# Editing a nanobody against a TfoX/Sxy family protein

The target was a TfoX/Sxy family protein from Xanthomonadales.

Target sequence: MTQGRASKTNLASEYVAYIADQLSAHREVQVKRFFGGVALLANNIQFAIIMKDTLYFCVHPDNRQHYLDRGMGPFTYQTAKGTVSVQRYYEVPADILEDSEILASWMDIAMVDARQ

Starting nanobody, numbered sequentially along the chain: DVQLVESGGGLVQPGGSLRLSCAASGRDVDESVMGWFRQAPGKEREFVVAIDWEESQLDAVSLEGRFTISRDNAKNTVYLQINSLRPEDTAVYYCASQDPNSLRNNTRPSDYDYWGQGTLVTVSS

Predicted complex (target, then binder):
Amino acid sequence: MTQGRASKTNLASEYVAYIADQLSAHREVQVKRFFGGVALLANNIQFAIIMKDTLYFCVHPDNRQHYLDRGMGPFTYQTAKGTVSVQRYYEVPADILEDSEILASWMDIAMVDARQ
Amino acid sequence: DVQLVESGGGLVQPGGSLRLSCAASGRDVDESVMGWFRQAPGKEREFVVAIDWEESQLDAVSLEGRFTISRDNAKNTVYLQINSLRPEDTAVYYCASQDPNSLRNNTRPSDYDYWGQGTLVTVSS
């Protein structure tokens, strides 16, 4: 595999397809371009994003501790003044992705949280 | 508080080009998503283009790549370059910014928290 643009694009597409397939077993998911990644929608609600091959779900403050207890943090990015933490989106633990029933439950919670 | 001030509008000829500016204060332009919208007479405000913190762009497909967003962090300013101007591009153009914590679907006016007053672009027919 070559490094650079082509390799990064292929891995992002494969990961996105994998995640969309996993979630679509539970609910129909729409994938839309979202800057350098994608947004995932169900029933026209953006409940998730994928950035740099990492899945994040929408999280209301009331549900944030469930992610923190598993060592997950918010989506972050760097600016000249430092790191910005996007508290609306938290990383989904990898073990959740492997369990279709738990994943479906977390997806349903994320859809509620996205409505805030 | 955050303020956004657009400038650079005016009367232009079809086929021409124009660059609009959006000077920001109260927030650095690289801290969040910045976007441009437009509102033609009698129409709803519509998405044109947006730029994120890594300079990734998202533009309206219907505009066929004629609109380019850029920014100059030193001047804390965002630009809209409009090429191949057409009479249907006549509109008031608005600069907008999202709250960093929300990061919503950024193609709707409701996804943006701060707005400028707008600058008028008129393309002669």

All structures and outcomes here came from computation, and none was measured in an experiment.

Mutant 1. The starting nanobody was the first template, meaning the best design so far, and it received A50V and W53V in CDR2 and R104D in CDR3. Ala50 had rested on target Phe35, Trp53 had lain against target Phe75 and Tyr77, and Arg104 had sat near the like charge of target Arg88. Predicted binding was greatly reduced, and the edits were discarded. No reliable bound arrangement emerged. Losing the broad tryptophan ring or crowding Phe35 may have outweighed any relief of charge repulsion, but these effects could not be separated.

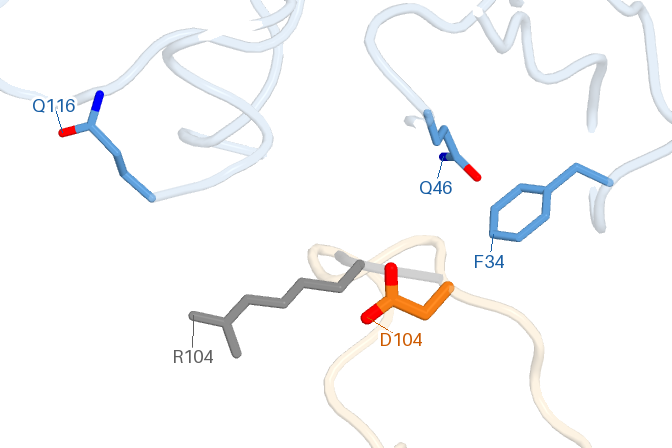
R104D with target Phe34, Gln46 and Gln116, showing the old side chain in gray, the new one in orange and target residues in blue. Dashes in these pictures mark polar contacts in a single prediction; the text follows the consensus of the predictions, so the two can differ.

Mutant 2. S56Y and Q57T changed neighbors in CDR2, where Ser56 had touched target Phe35 and the backbone of Gln57 had hydrogen-bonded to target Arg33. The modelled interface improved, and this mutant became the template. Tyr56 reached target Arg5, Ser7, Phe35 and Gly36, while Thr57 met target Gly4 and bonded to the backbone of Arg5. Binder Ile51, Glu54 and Glu55 also engaged the target's N-terminal stretch. The wider footprint probably helped, though neither edit could be credited alone.

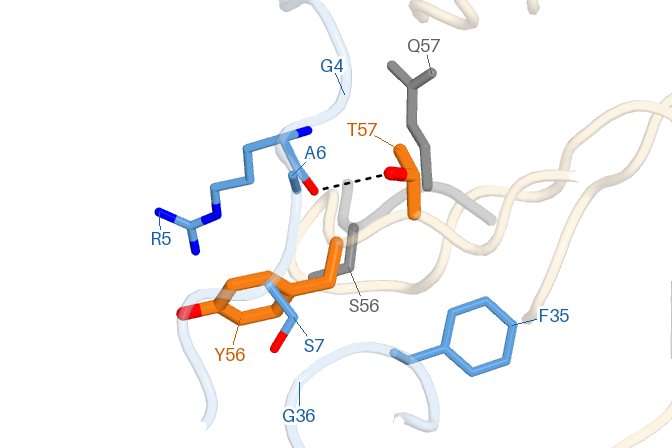
S56Y and Q57T with target Gly4 through Ser7, Phe35 and Gly36.

Mutant 3. L58N replaced a CDR2 leucine that had leaned on target Phe35. The calculation favored the edit, and it was carried forward. Asn58 still lay against Phe35 and added a hydrogen bond to its backbone. An amide of roughly leucine's size apparently suited a spot where the target offered polar main-chain atoms beside an aromatic ring.

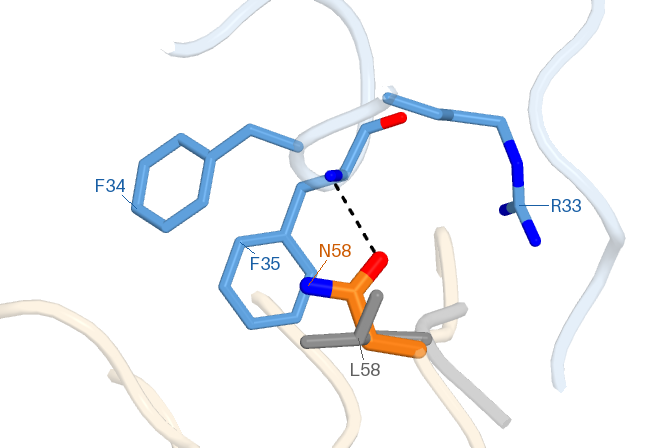
L58N with target Arg33, Phe34 and Phe35.

Mutant 4. D52N in CDR2 was paired with N105D in CDR3. Asp52 had contacted target Phe35, and Asn105 target Gln46. This mutant was inferior by the score and was set aside. Both contacts survived, Asp105 formed a salt bridge with target Lys32, and the backbone of binder Leu103 bonded to target Tyr89. However, binder Glu54, Glu55 and Tyr56 lost contacts with the target's N-terminal stretch, which may have cost more than the new bonds supplied.

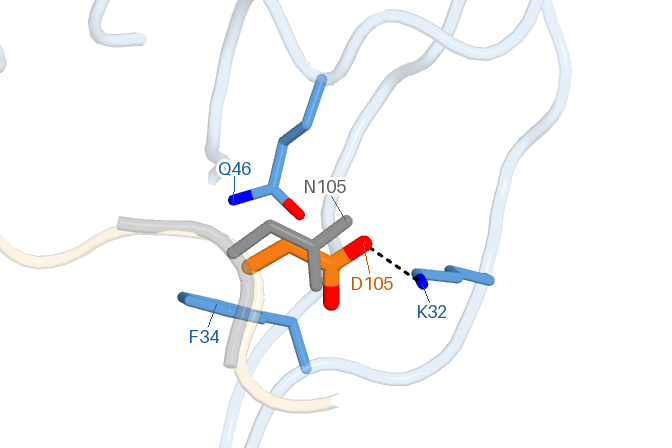
N105D with target Lys32, Phe34 and Gln46.

Mutant 5. D52N and N105D were applied to the same template again, now with N106V in CDR3. Asp52 and Asn106 had touched target Phe35, and Asn105 target Gln46. Predicted binding was improved, and all three edits entered the template. Val106 covered both target Phe34 and Phe35, while Asn52 and Asp105 kept the old contacts, without the salt bridge. Binder Asn58 bonded to the backbone of target Arg33, the Leu103 bond to target Tyr89 reappeared, and some N-terminal contacts were again lost. Only N106V distinguished this mutant from the previous one, so it earned the credit in this background, probably because a nonpolar side chain fitted the adjacent rings better than an amide.

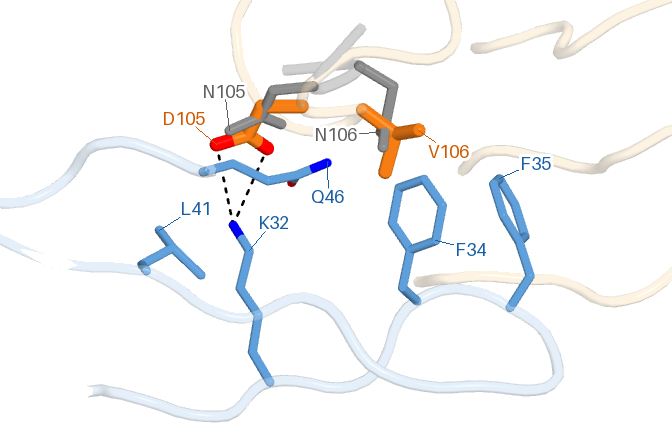
N105D and N106V with target Lys32, Phe34, Phe35, Leu41 and Gln46.

Mutant 6. N101R lengthened a CDR3 residue that had only grazed the target from Val84 to Arg88. The edit was predicted to be harmful and was dropped. Arg101 made little contact itself. Elsewhere, binder Glu31 and Arg104 gained contacts with target Thr79 and Gln116, respectively, but binder Leu103 came away from target Val86. That lost hydrophobic contact, or the added positive charge near target Arg88, may have been responsible.

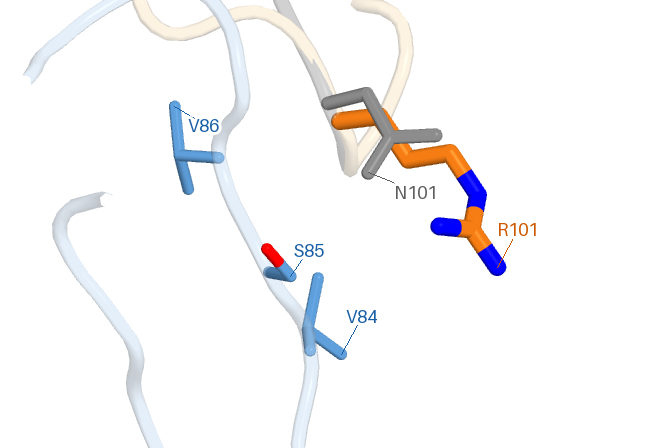
N101R with target Val84, Ser85 and Val86.

Mutant 7. E55G removed a CDR2 side chain that had no persistent partner on the target. Predicted binding was essentially unchanged, and the template stood. Gly55 found no partner either, suggesting that this position contributed little.

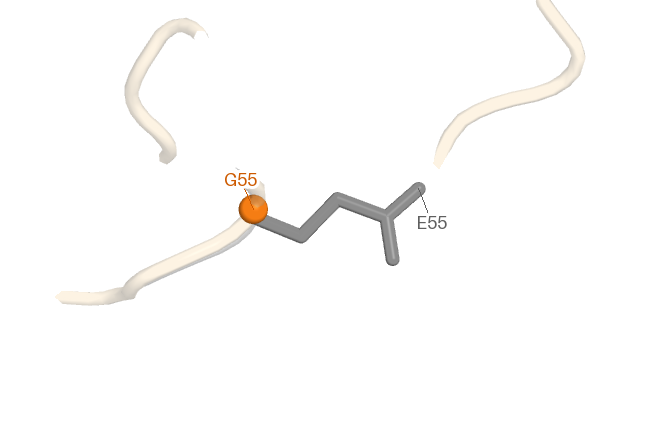
E55G, with no target residue near enough to be drawn.

Mutant 8. S32G, Y56S and T107D spanned all three CDRs. Ser32 had brushed target Tyr77, Tyr56 had lain on target Phe35 and Gly36, and Thr107 had just reached target Lys32. The combination was superior by the score and became the template. The Gly32 backbone bonded to Tyr77, replacing a bond from binder Glu31. The restored Ser56 touched Phe35 and bonded to the Gly36 backbone, and Asp107 formed a salt bridge with Lys32. Binder Asp28, Asp30 and Leu103 also gained contacts with target Lys81, Ala80 and Gln46, respectively. Charge pairing and a closer approach by smaller residues were both plausible causes, but no edit was isolated.

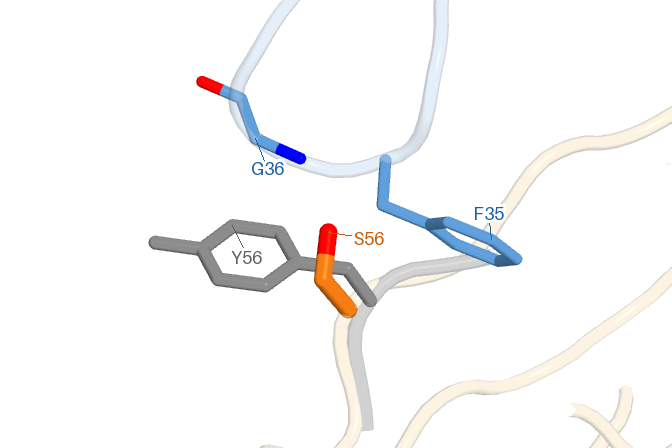
Y56S with target Phe35 and Gly36.

Mutant 9. D28M replaced a CDR1 aspartate that had lain against target Lys81 in a salt bridge. It was predicted to be harmless, but was not adopted. Met28 scarcely reached the lysine. The bridge therefore seemed dispensable, as is common for charge pairs that water can readily solvate.

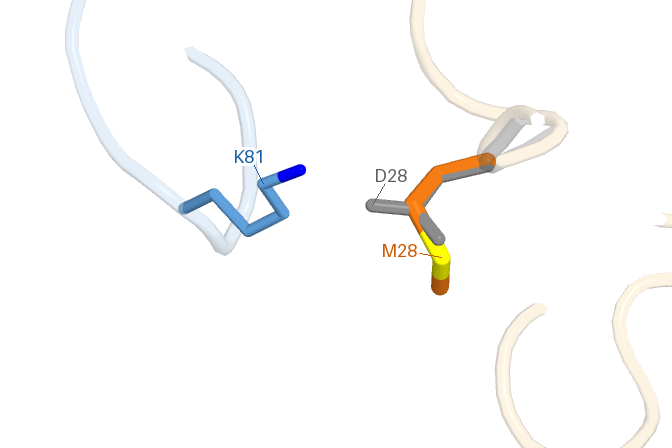
D28M with target Lys81.

Mutant 10. D28G and V33L both fell in CDR1, where Asp28 had paired with target Lys81 and Val33 had touched target Phe35. The calculation showed no clear preference, so the template remained. Gly28 lost contact, while binder Glu31 took over the Lys81 bridge and met target Thr79. Leu33 reached both target Phe34 and Phe35, but binder Val106 left Phe34. Contacts seemed mostly to have been traded.

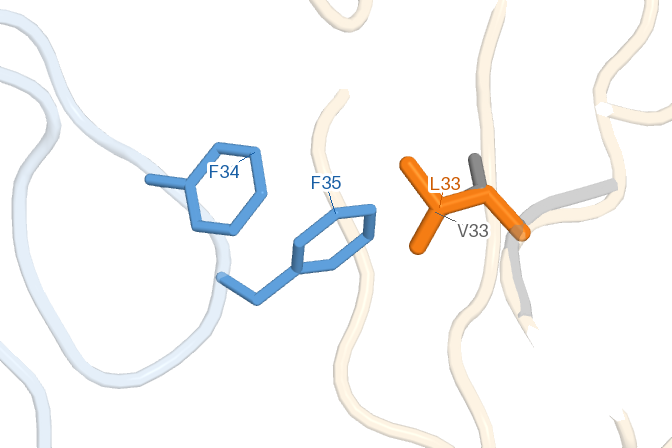
V33L with target Phe34 and Phe35.

Mutant 11. E31I, N52I and R104S were introduced together. Glu31 had skimmed target Tyr77 and Thr79, Asn52 had rested on target Phe35, and Arg104 had lain against target Arg88 despite their like charges. The modelled interface deteriorated sharply, and the edits were rejected. The nanobody could not be placed with confidence, so no contacts explained the loss. Both this mutant and the first removed Arg104, which hinted at a useful role without establishing one.

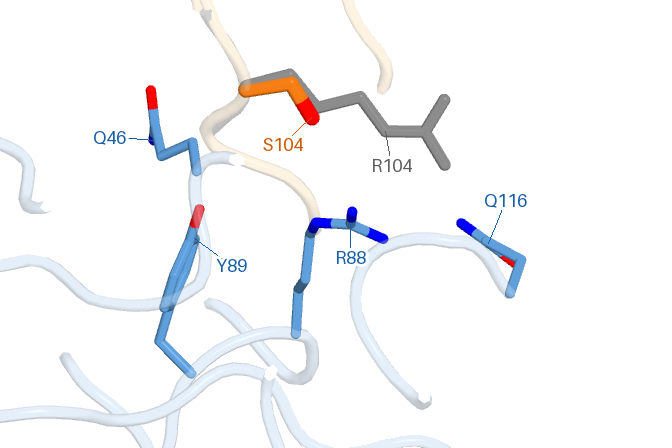
R104S with target Gln46, Arg88, Tyr89 and Gln116.

Mutant 12. D30W, N58W and D105E enlarged a side chain in each CDR. Asp30 had contacted target Thr79 and the Ala80 backbone, Asn58 had bonded to the backbone of target Arg33 and Phe35, and Asp105, in this template, had paired with target Lys32. The calculation strongly disfavored the set, and none was kept. No trustworthy complex was obtained. Bulky tryptophans may have disrupted close polar contacts, although the longer acid could also have contributed.

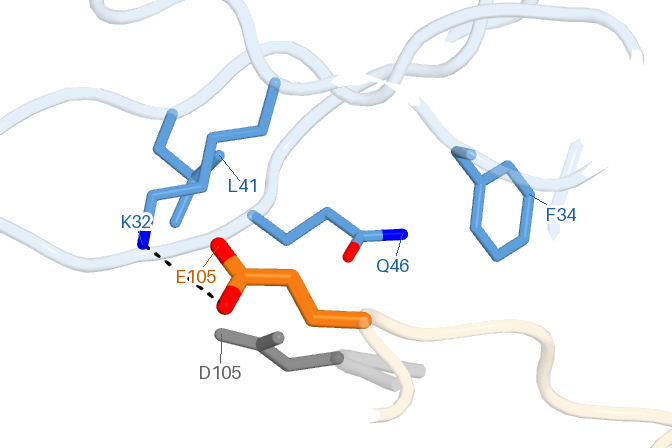
D105E with target Lys32, Phe34, Leu41 and Gln46.

Mutant 13. N101M changed the CDR3 asparagine that had lightly touched target Val84, Ser85, Val86 and Arg88. By the score it was about level with the template, which was retained. Met101 stayed just as peripheral, although the backbone of binder Ser102 gained a bond to Arg88. Tolerance of a long neutral chain suggested that arginine's earlier penalty came from its charged head more than its length.

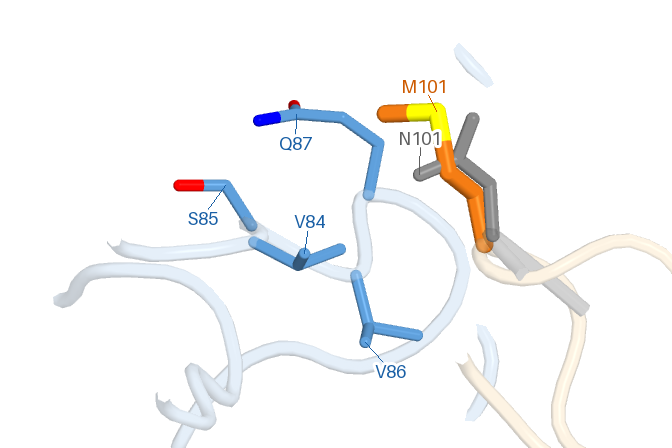
N101M with target Val84, Ser85, Val86 and Gln87.

Mutant 14. V33T and the reversion N52D altered two residues that had bordered target Phe35. The modelled interface neither improved nor deteriorated appreciably, and the edits were left out. Thr33 and Asp52 both still touched Phe35, though binder Ser56 lost its bond to target Gly36. Each edit preserved side-chain shape, which may have mattered more here than polarity.

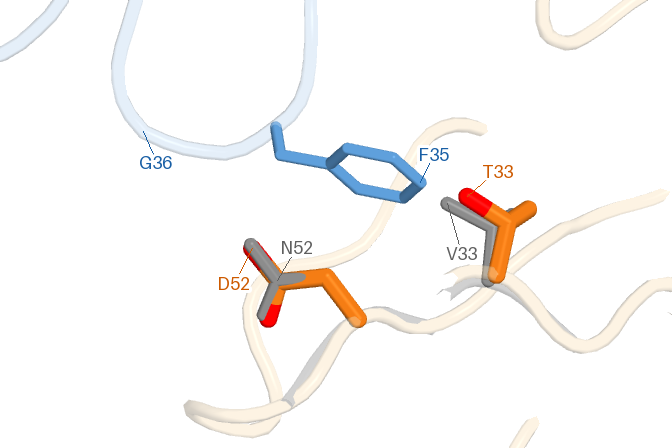
N52D and V33T with target Phe35 and Gly36.

Mutant 15. P100D replaced a CDR3 proline whose backbone had hydrogen-bonded to target Tyr77. Predicted binding stayed about the same, and the template was kept. Asp100 made no lasting contact, and binder Asp30 lost its bond to target Ala80. Neither bond appeared essential.

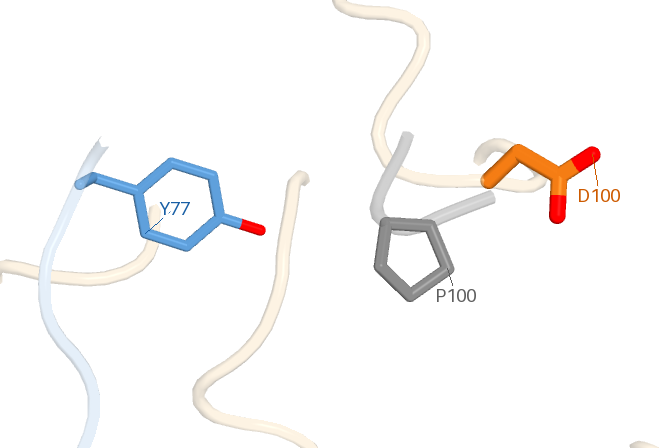
P100D with target Tyr77.

Mutant 16. N58V exchanged the CDR2 asparagine that had touched target Phe35 and bonded to the backbone there and at Arg33. Predicted binding was reduced, so Asn58 stayed. Val58 lay against both target residues, but its side chain could not form hydrogen bonds. Since leucine had also been inferior to asparagine, those bonds were the likely advantage.

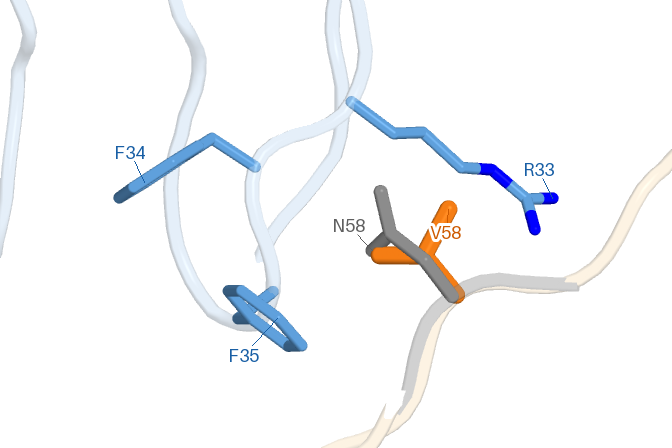
N58V with target Arg33, Phe34 and Phe35.

The best design overall was mutant 8, which carried S32G, D52N, Q57T, L58N, N105D, N106V and T107D, with position 56 back at serine. It was far superior to the start by the score, and its interface was modelled with confidence.

Final sequence: DVQLVESGGGLVQPGGSLRLSCAASGRDVDEGVMGWFRQAPGKEREFVVAINWEESTNDAVSLEGRFTISRDNAKNTVYLQINSLRPEDTAVYYCASQDPNSLRDVDRPSDYDYWGQGTLVTVSS

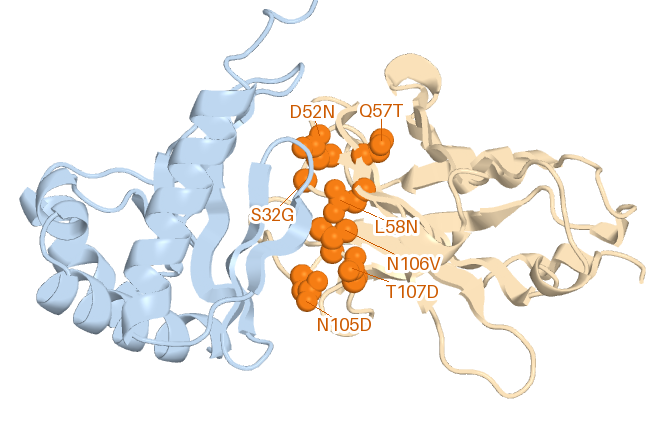
The final complex, with the target in pale blue, the nanobody in pale orange and side chains that differ from the start as orange spheres.

The predictions favored a binder built around the target's aromatic residues. Binder Val33, Ala50, Asn52, Ser56, Asn58 and Val106 surrounded target Phe35 with small or medium side chains. Binder Trp53 covered target Phe75 and Tyr77, and Leu103 lay among target Phe34, Phe75, Val86 and Tyr89. The clearest individual preferences were for an amide at binder position 58, able to bond to the target backbone, and a compact hydrophobic residue at 106. Glycine at 32 and aspartates at 105 and 107, the acids facing target Lys32, were favored only as parts of combinations.

Binder positions 28, 55 and 100 tolerated the changes tried, as 33 and 52 did conservative ones. The predictions argued against arginine at 101 and purely hydrophobic residues at 58. With less certainty about the individual causes, they also disfavored combinations that replaced Trp53 or Arg104, or put bulkier side chains at positions 50, 52 or 58 beside target Phe35.